Design review of an antibody Fv against gacHH

Target, the Rho GTPase-activating protein gacHH from Dictyostelium discoideum: SNKESLPFRRDVIEKVINHLRENSLDTEGIFRLSGNMESVRGIVKSFAHGEPNLSFEVHNISNALKHYLRSLDPPLIPYEFFLMLLDARKNEDAETIRNIFWKIPSDNRVVLTLLVDLMVKISENSNVNKMNSKNLSIVFGPTILKPRTPTLDRMALMTETQLQCGIIQTFIEDFHYIF

Starting Fv: VH: EVQLVESGGDLVQPGGSLRLSCAASGFTFSSYWMHWVRQAPGKGLEWVSFISDDSSVHYYADSVKDRFTISRDNAKKSLYLQMTSLRAEDTAVYYCAKDQQNAFDIWGQGTLVTVSS VL: EIVMTQSPATLSVSPGERATLSCRASQSVRSGLHWYQQKPGQAPRRLIYNASTRATGIPARFSGSGSGTEFTLTISSLQSEDFAIYYCQQWYDEPPTFGGGTKVEIK

The site was mostly helical. In the starting complex, the heavy chain (HC) covered target I138, P142, T161 and Q162, reached the R32 to S34 loop, and laid its framework against R154 and M158. The light chain (LC) met target K134, I138 and E173. Antibody residues are marked HC or LC and numbered sequentially along each chain; unmarked residues are the target's.

All structures and binding effects came from prediction, so they are plausible estimates and not measurements. Each mutant was made from and compared with the reference, the best design up to that point.

LC N50L, in CDR-L2, was predicted to leave binding about the same and was not kept. The asparagine had only grazed N132, and the leucine did no more with N127. Elsewhere, HC D53 gained a salt bridge to K66, while hydrogen bonds from HC N102 to N132 and LC Y92 to E173 were lost, changes that may have cancelled out.

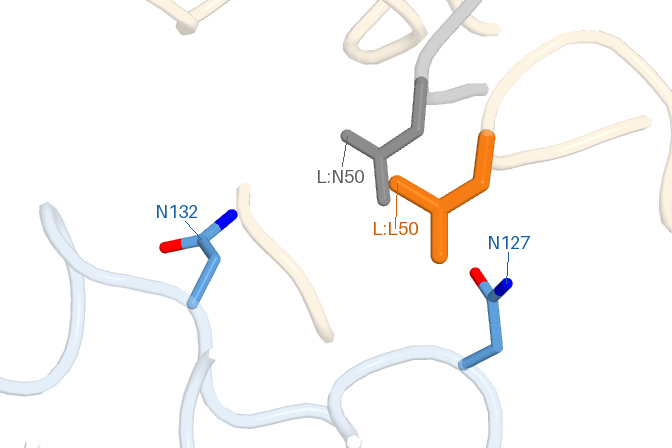
LC N50L near target N127 and N132, with the old side chain gray, the new one orange and target residues blue. These views use one predicted model apiece and draw its polar contacts as dashes; the text goes by what most predictions agree on, which may be fewer bonds.

HC V57I, in CDR-H2, was predicted to weaken binding severely. The valine had sat against I138, P142 and T161, whereas the mutant could not be placed reliably on the target. Isoleucine is only one carbon larger, which suggested that this largely nonpolar patch had little spare room.

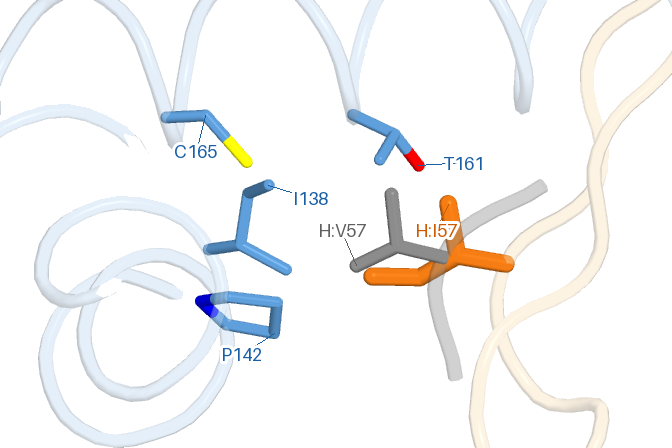
HC V57I with target I138, P142, T161 and C165.

HC D99Y, in CDR-H3, was predicted to destabilize the complex greatly. The aspartate had made only glancing contact with R32 and N135, and the mutant gave no dependable binding geometry. Such light contacts did not explain so large an effect, though the added bulk or the loss of negative charge near R32 may have mattered.

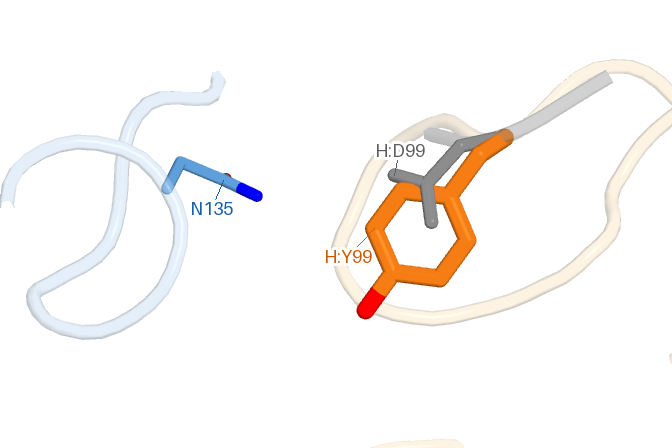
HC D99Y with target N135.

LC N50W was predicted to strengthen binding, and this mutant became the reference. Where asparagine had hardly reached N132, tryptophan rested against S126 and K130. Its broad ring probably spanned a gap that neither asparagine nor leucine could fill. HC D99 also formed a salt bridge with R32, and HC W33 and HC S56 gained packing against V139 and P142, respectively. HC N102 lost its contacts with N132 and K134, and HC K65 its contact with M155.

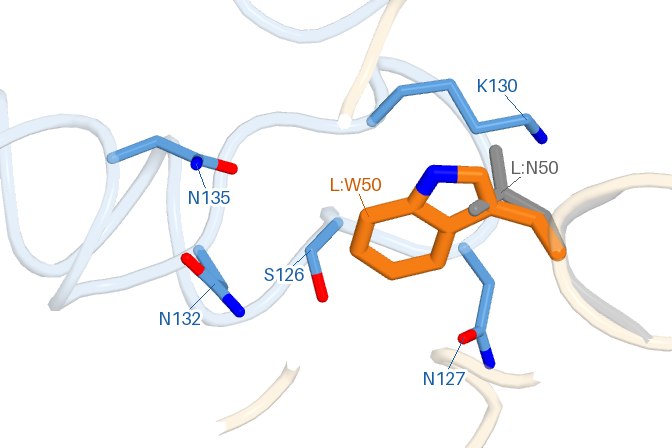
LC N50W with target S126, N127, K130, N132 and N135, the old binder overlaid on the new pose.

On this new reference, HC V57E was predicted to impair binding sharply. Valine had been nestled among I138, P142, T161 and C165, and no trustworthy arrangement emerged with glutamate. A longer side chain probably fitted poorly there, and burying its charge would have added a further cost.

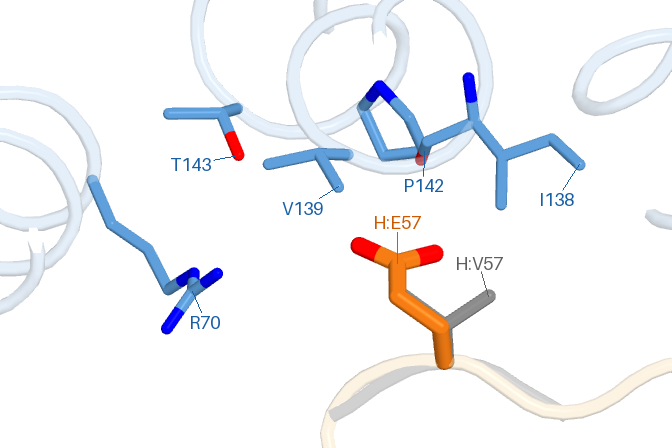
HC V57E with target R70, I138, V139, P142 and T143, the old binder overlaid on the new pose.

For HC D99R, the prediction was a much less stable complex. The substitution removed the aspartate that paired with R32, and the antibody's placement became uncertain. Arginine would be expected to repel R32. Since tyrosine had also fared badly, the likelier general lesson was that this position needed a short acidic side chain.

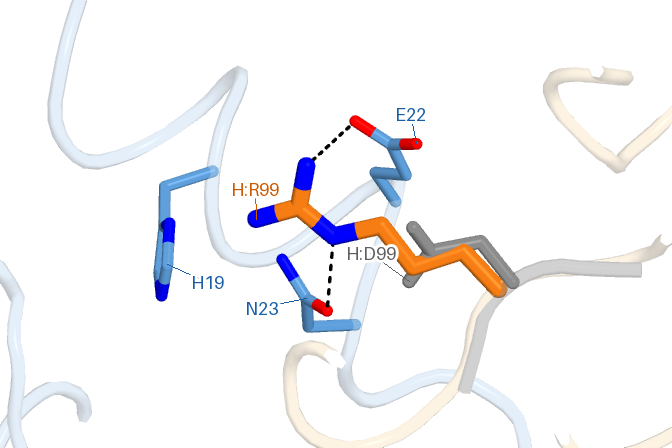
HC D99R with target H19, E22 and N23, the old binder overlaid on the new pose.

HC V57L was predicted to weaken binding greatly. Valine's fit against I138, P142, T161 and C165 gave way to a complex that could not be modelled with confidence. Leucine preserved the hydrophobic character, so its greater length or different branching was the probable cause.

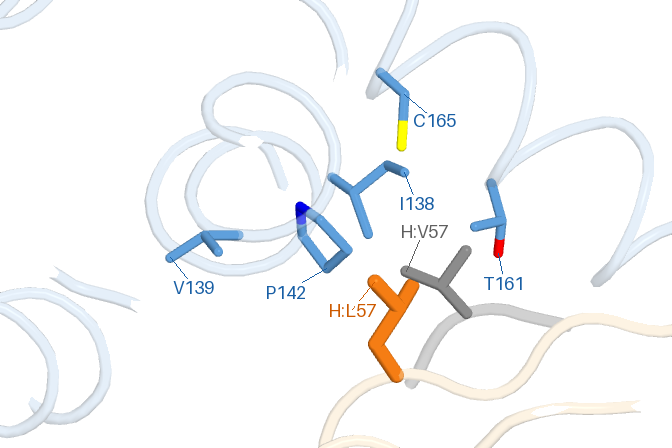
HC V57L with target I138, V139, P142, T161 and C165.

HC V57I, now tested alongside LC W50, was again predicted to destabilize the complex severely. No reliable pose replaced the one in which valine met the I138 and P142 patch. The improved light chain apparently could not compensate for extra bulk here.

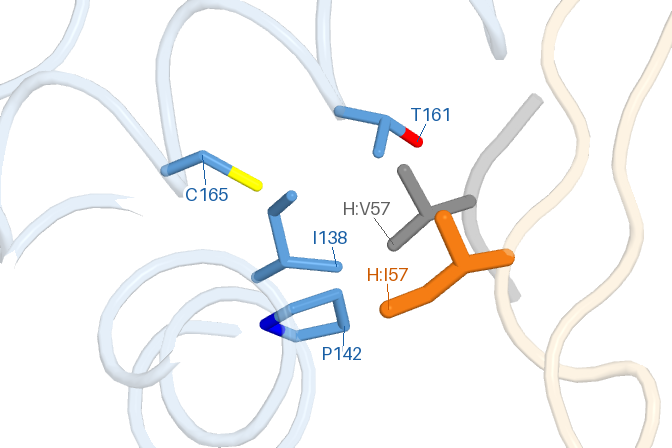
HC V57I in the LC W50 background, with target I138, P142, T161 and C165.

LC E94W, in CDR-L3, was predicted to improve binding by a large margin and was carried forward. Glutamate had formed a salt bridge with K134, whereas tryptophan lay against both K134 and I138. Nearby, LC W91 gained packing and a backbone hydrogen bond with K134. HC W33 lost contact with V139, and LC Y49 lost a hydrogen bond to E28. Exposed salt bridges often contribute little because water competes for the charges, so covering the lysine's hydrocarbon stem and the neighboring isoleucine was plausibly worth more.

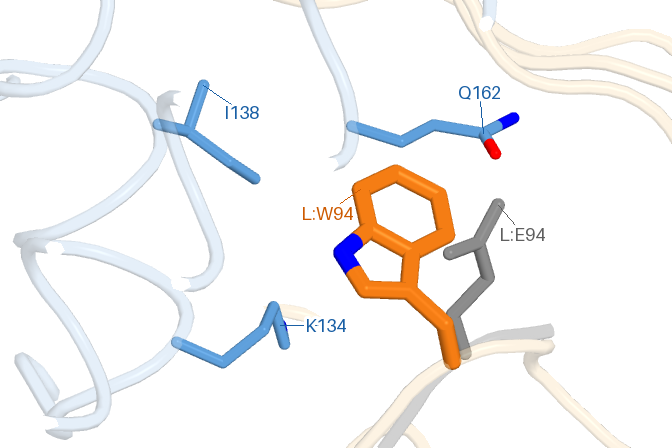
LC E94W with target K134, I138 and Q162.

With HC V57H, predicted binding was far weaker. Valine had still occupied the patch formed by I138, P142, T161 and C165, and the histidine mutant had no well-defined position on the target. A larger, more polar ring presumably ran into the same space limit as the other replacements.

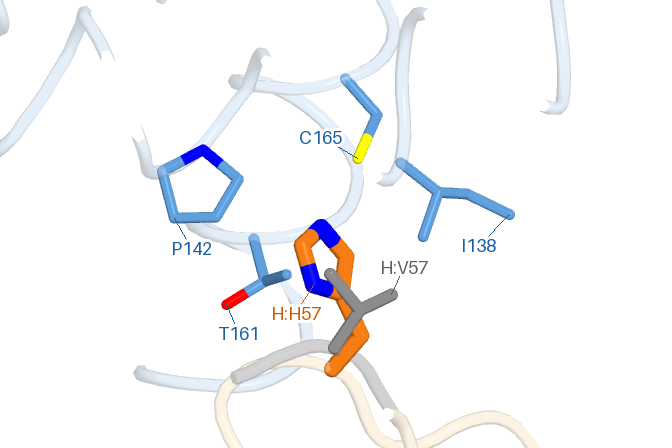
HC V57H with target I138, P142, T161 and C165.

HC S31N in CDR-H1 and LC Y92S in CDR-L3, made together, were predicted to stabilize the complex, and both entered the reference. HC N31 hydrogen-bonded to S34, just as the serine had. LC Y92 had made a backbone hydrogen bond to N132, while LC S92 only brushed N132 and K134. The backbone of LC W91 now bonded to N132, and LC R30 gained a hydrogen bond to the backbone of E124, although LC D93 came close to the similarly charged E173. The benefit may have come from the new hydrogen bonds, but neither substitution was tested alone, so neither could be credited.

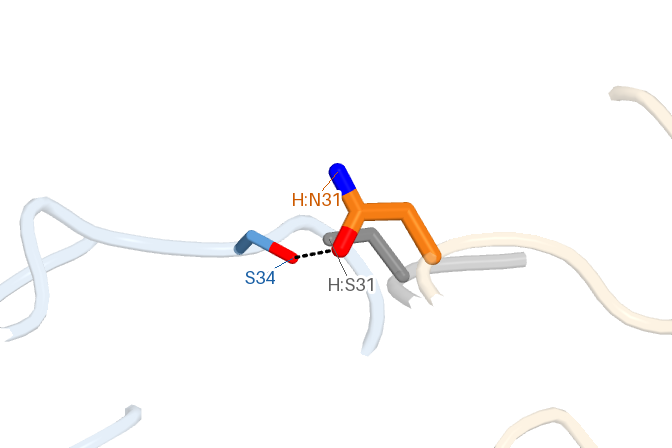
HC S31N with target S34.

HC H58Q, in CDR-H2, made no appreciable difference to predicted binding, and the reference stood. Both side chains only skimmed T161 and Q162, suggesting that this position contributed little despite lying next to HC V57. A new hydrogen bond from HC N102 to R32 brought no evident benefit.

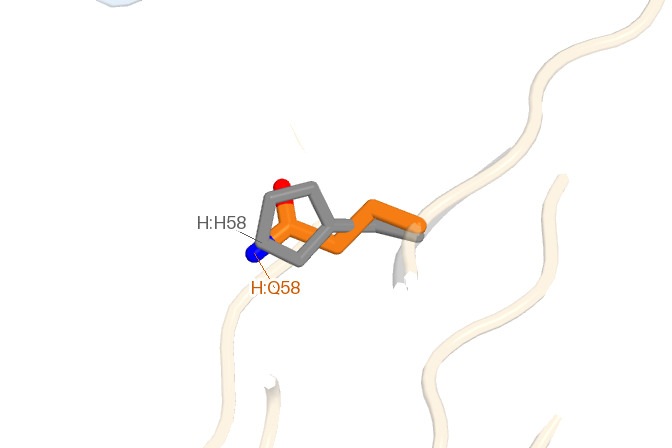
HC H58Q, with no target residue near enough to be drawn.

HC Y59Q, in the same loop, was predicted to leave the complex about as stable and was not retained. Glutamine kept the tyrosine's packing against Q162 but lost its hydrogen bond to that residue's backbone. Framework packing was gained between HC D66 and M155 and lost between HC T69 and R154, and LC D93 no longer sat close to E173. Either the ring and its hydrogen bond were dispensable or these shifts offset their loss.

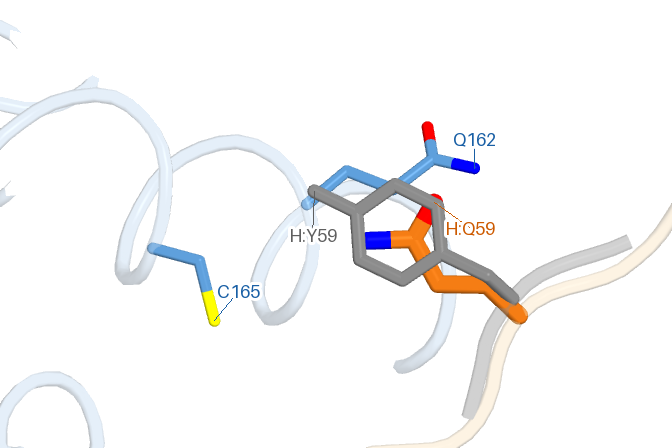
HC Y59Q with target Q162 and C165.

LC S31Q, in CDR-L1, was predicted neither to improve nor to impair binding noticeably, so the serine stayed. Serine had both packed against and hydrogen-bonded to N127, while glutamine kept only the packing. The close approach of LC D93 to E173 also disappeared, possibly balancing the lost bond.

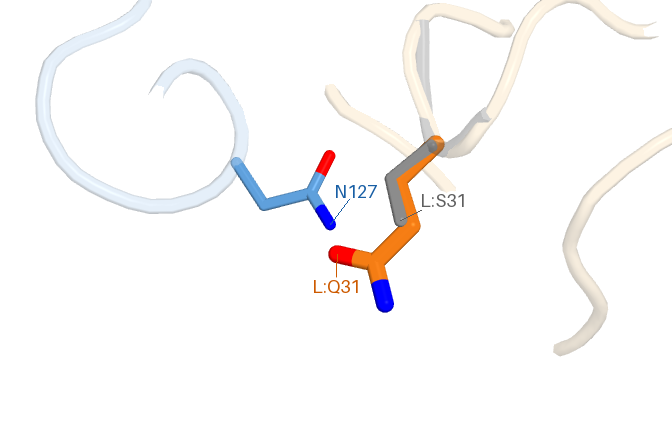
LC S31Q with target N127.

The best design carried HC S31N with LC N50W, Y92S and E94W. Its interface was modelled confidently, and it was predicted to bind far more strongly than the starting Fv.

Final Fv: VH: EVQLVESGGDLVQPGGSLRLSCAASGFTFSNYWMHWVRQAPGKGLEWVSFISDDSSVHYYADSVKDRFTISRDNAKKSLYLQMTSLRAEDTAVYYCAKDQQNAFDIWGQGTLVTVSS VL: EIVMTQSPATLSVSPGERATLSCRASQSVRSGLHWYQQKPGQAPRRLIYWASTRATGIPARFSGSGSGTEFTLTISSLQSEDFAIYYCQQWSDWPPTFGGGTKVEIK

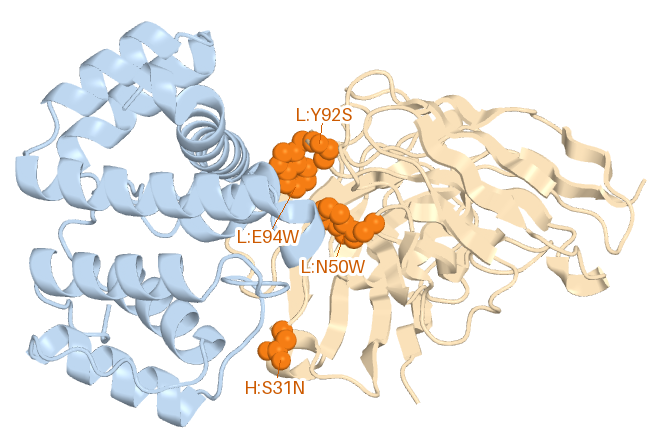
The whole final complex, with the target pale blue, the binder pale orange and the side chains that differ from the start as orange spheres.

Overall, the predictions favored a binder that enclosed target I138 with nonpolar side chains, here HC W33, HC F50, HC V57, LC W91 and LC W94. They favored tryptophan at LC 94 over a charge partner for K134, and tryptophan at LC 50 to cover S126, N127 and K130, where leucine gave no gain. HC N31 and LC S92 were favored as a pair. HC 58, HC 59 and LC 31 each tolerated glutamine without benefit, and the framework residues contacting R154 and M158 went untested.

The positions to preserve were HC 57, where the predictions favored a compact valine against I138, P142, T161 and C165, and HC 99, where they favored aspartate facing R32. The changes to avoid were larger side chains at HC 57, even isoleucine, and bulky or positively charged ones at HC 99.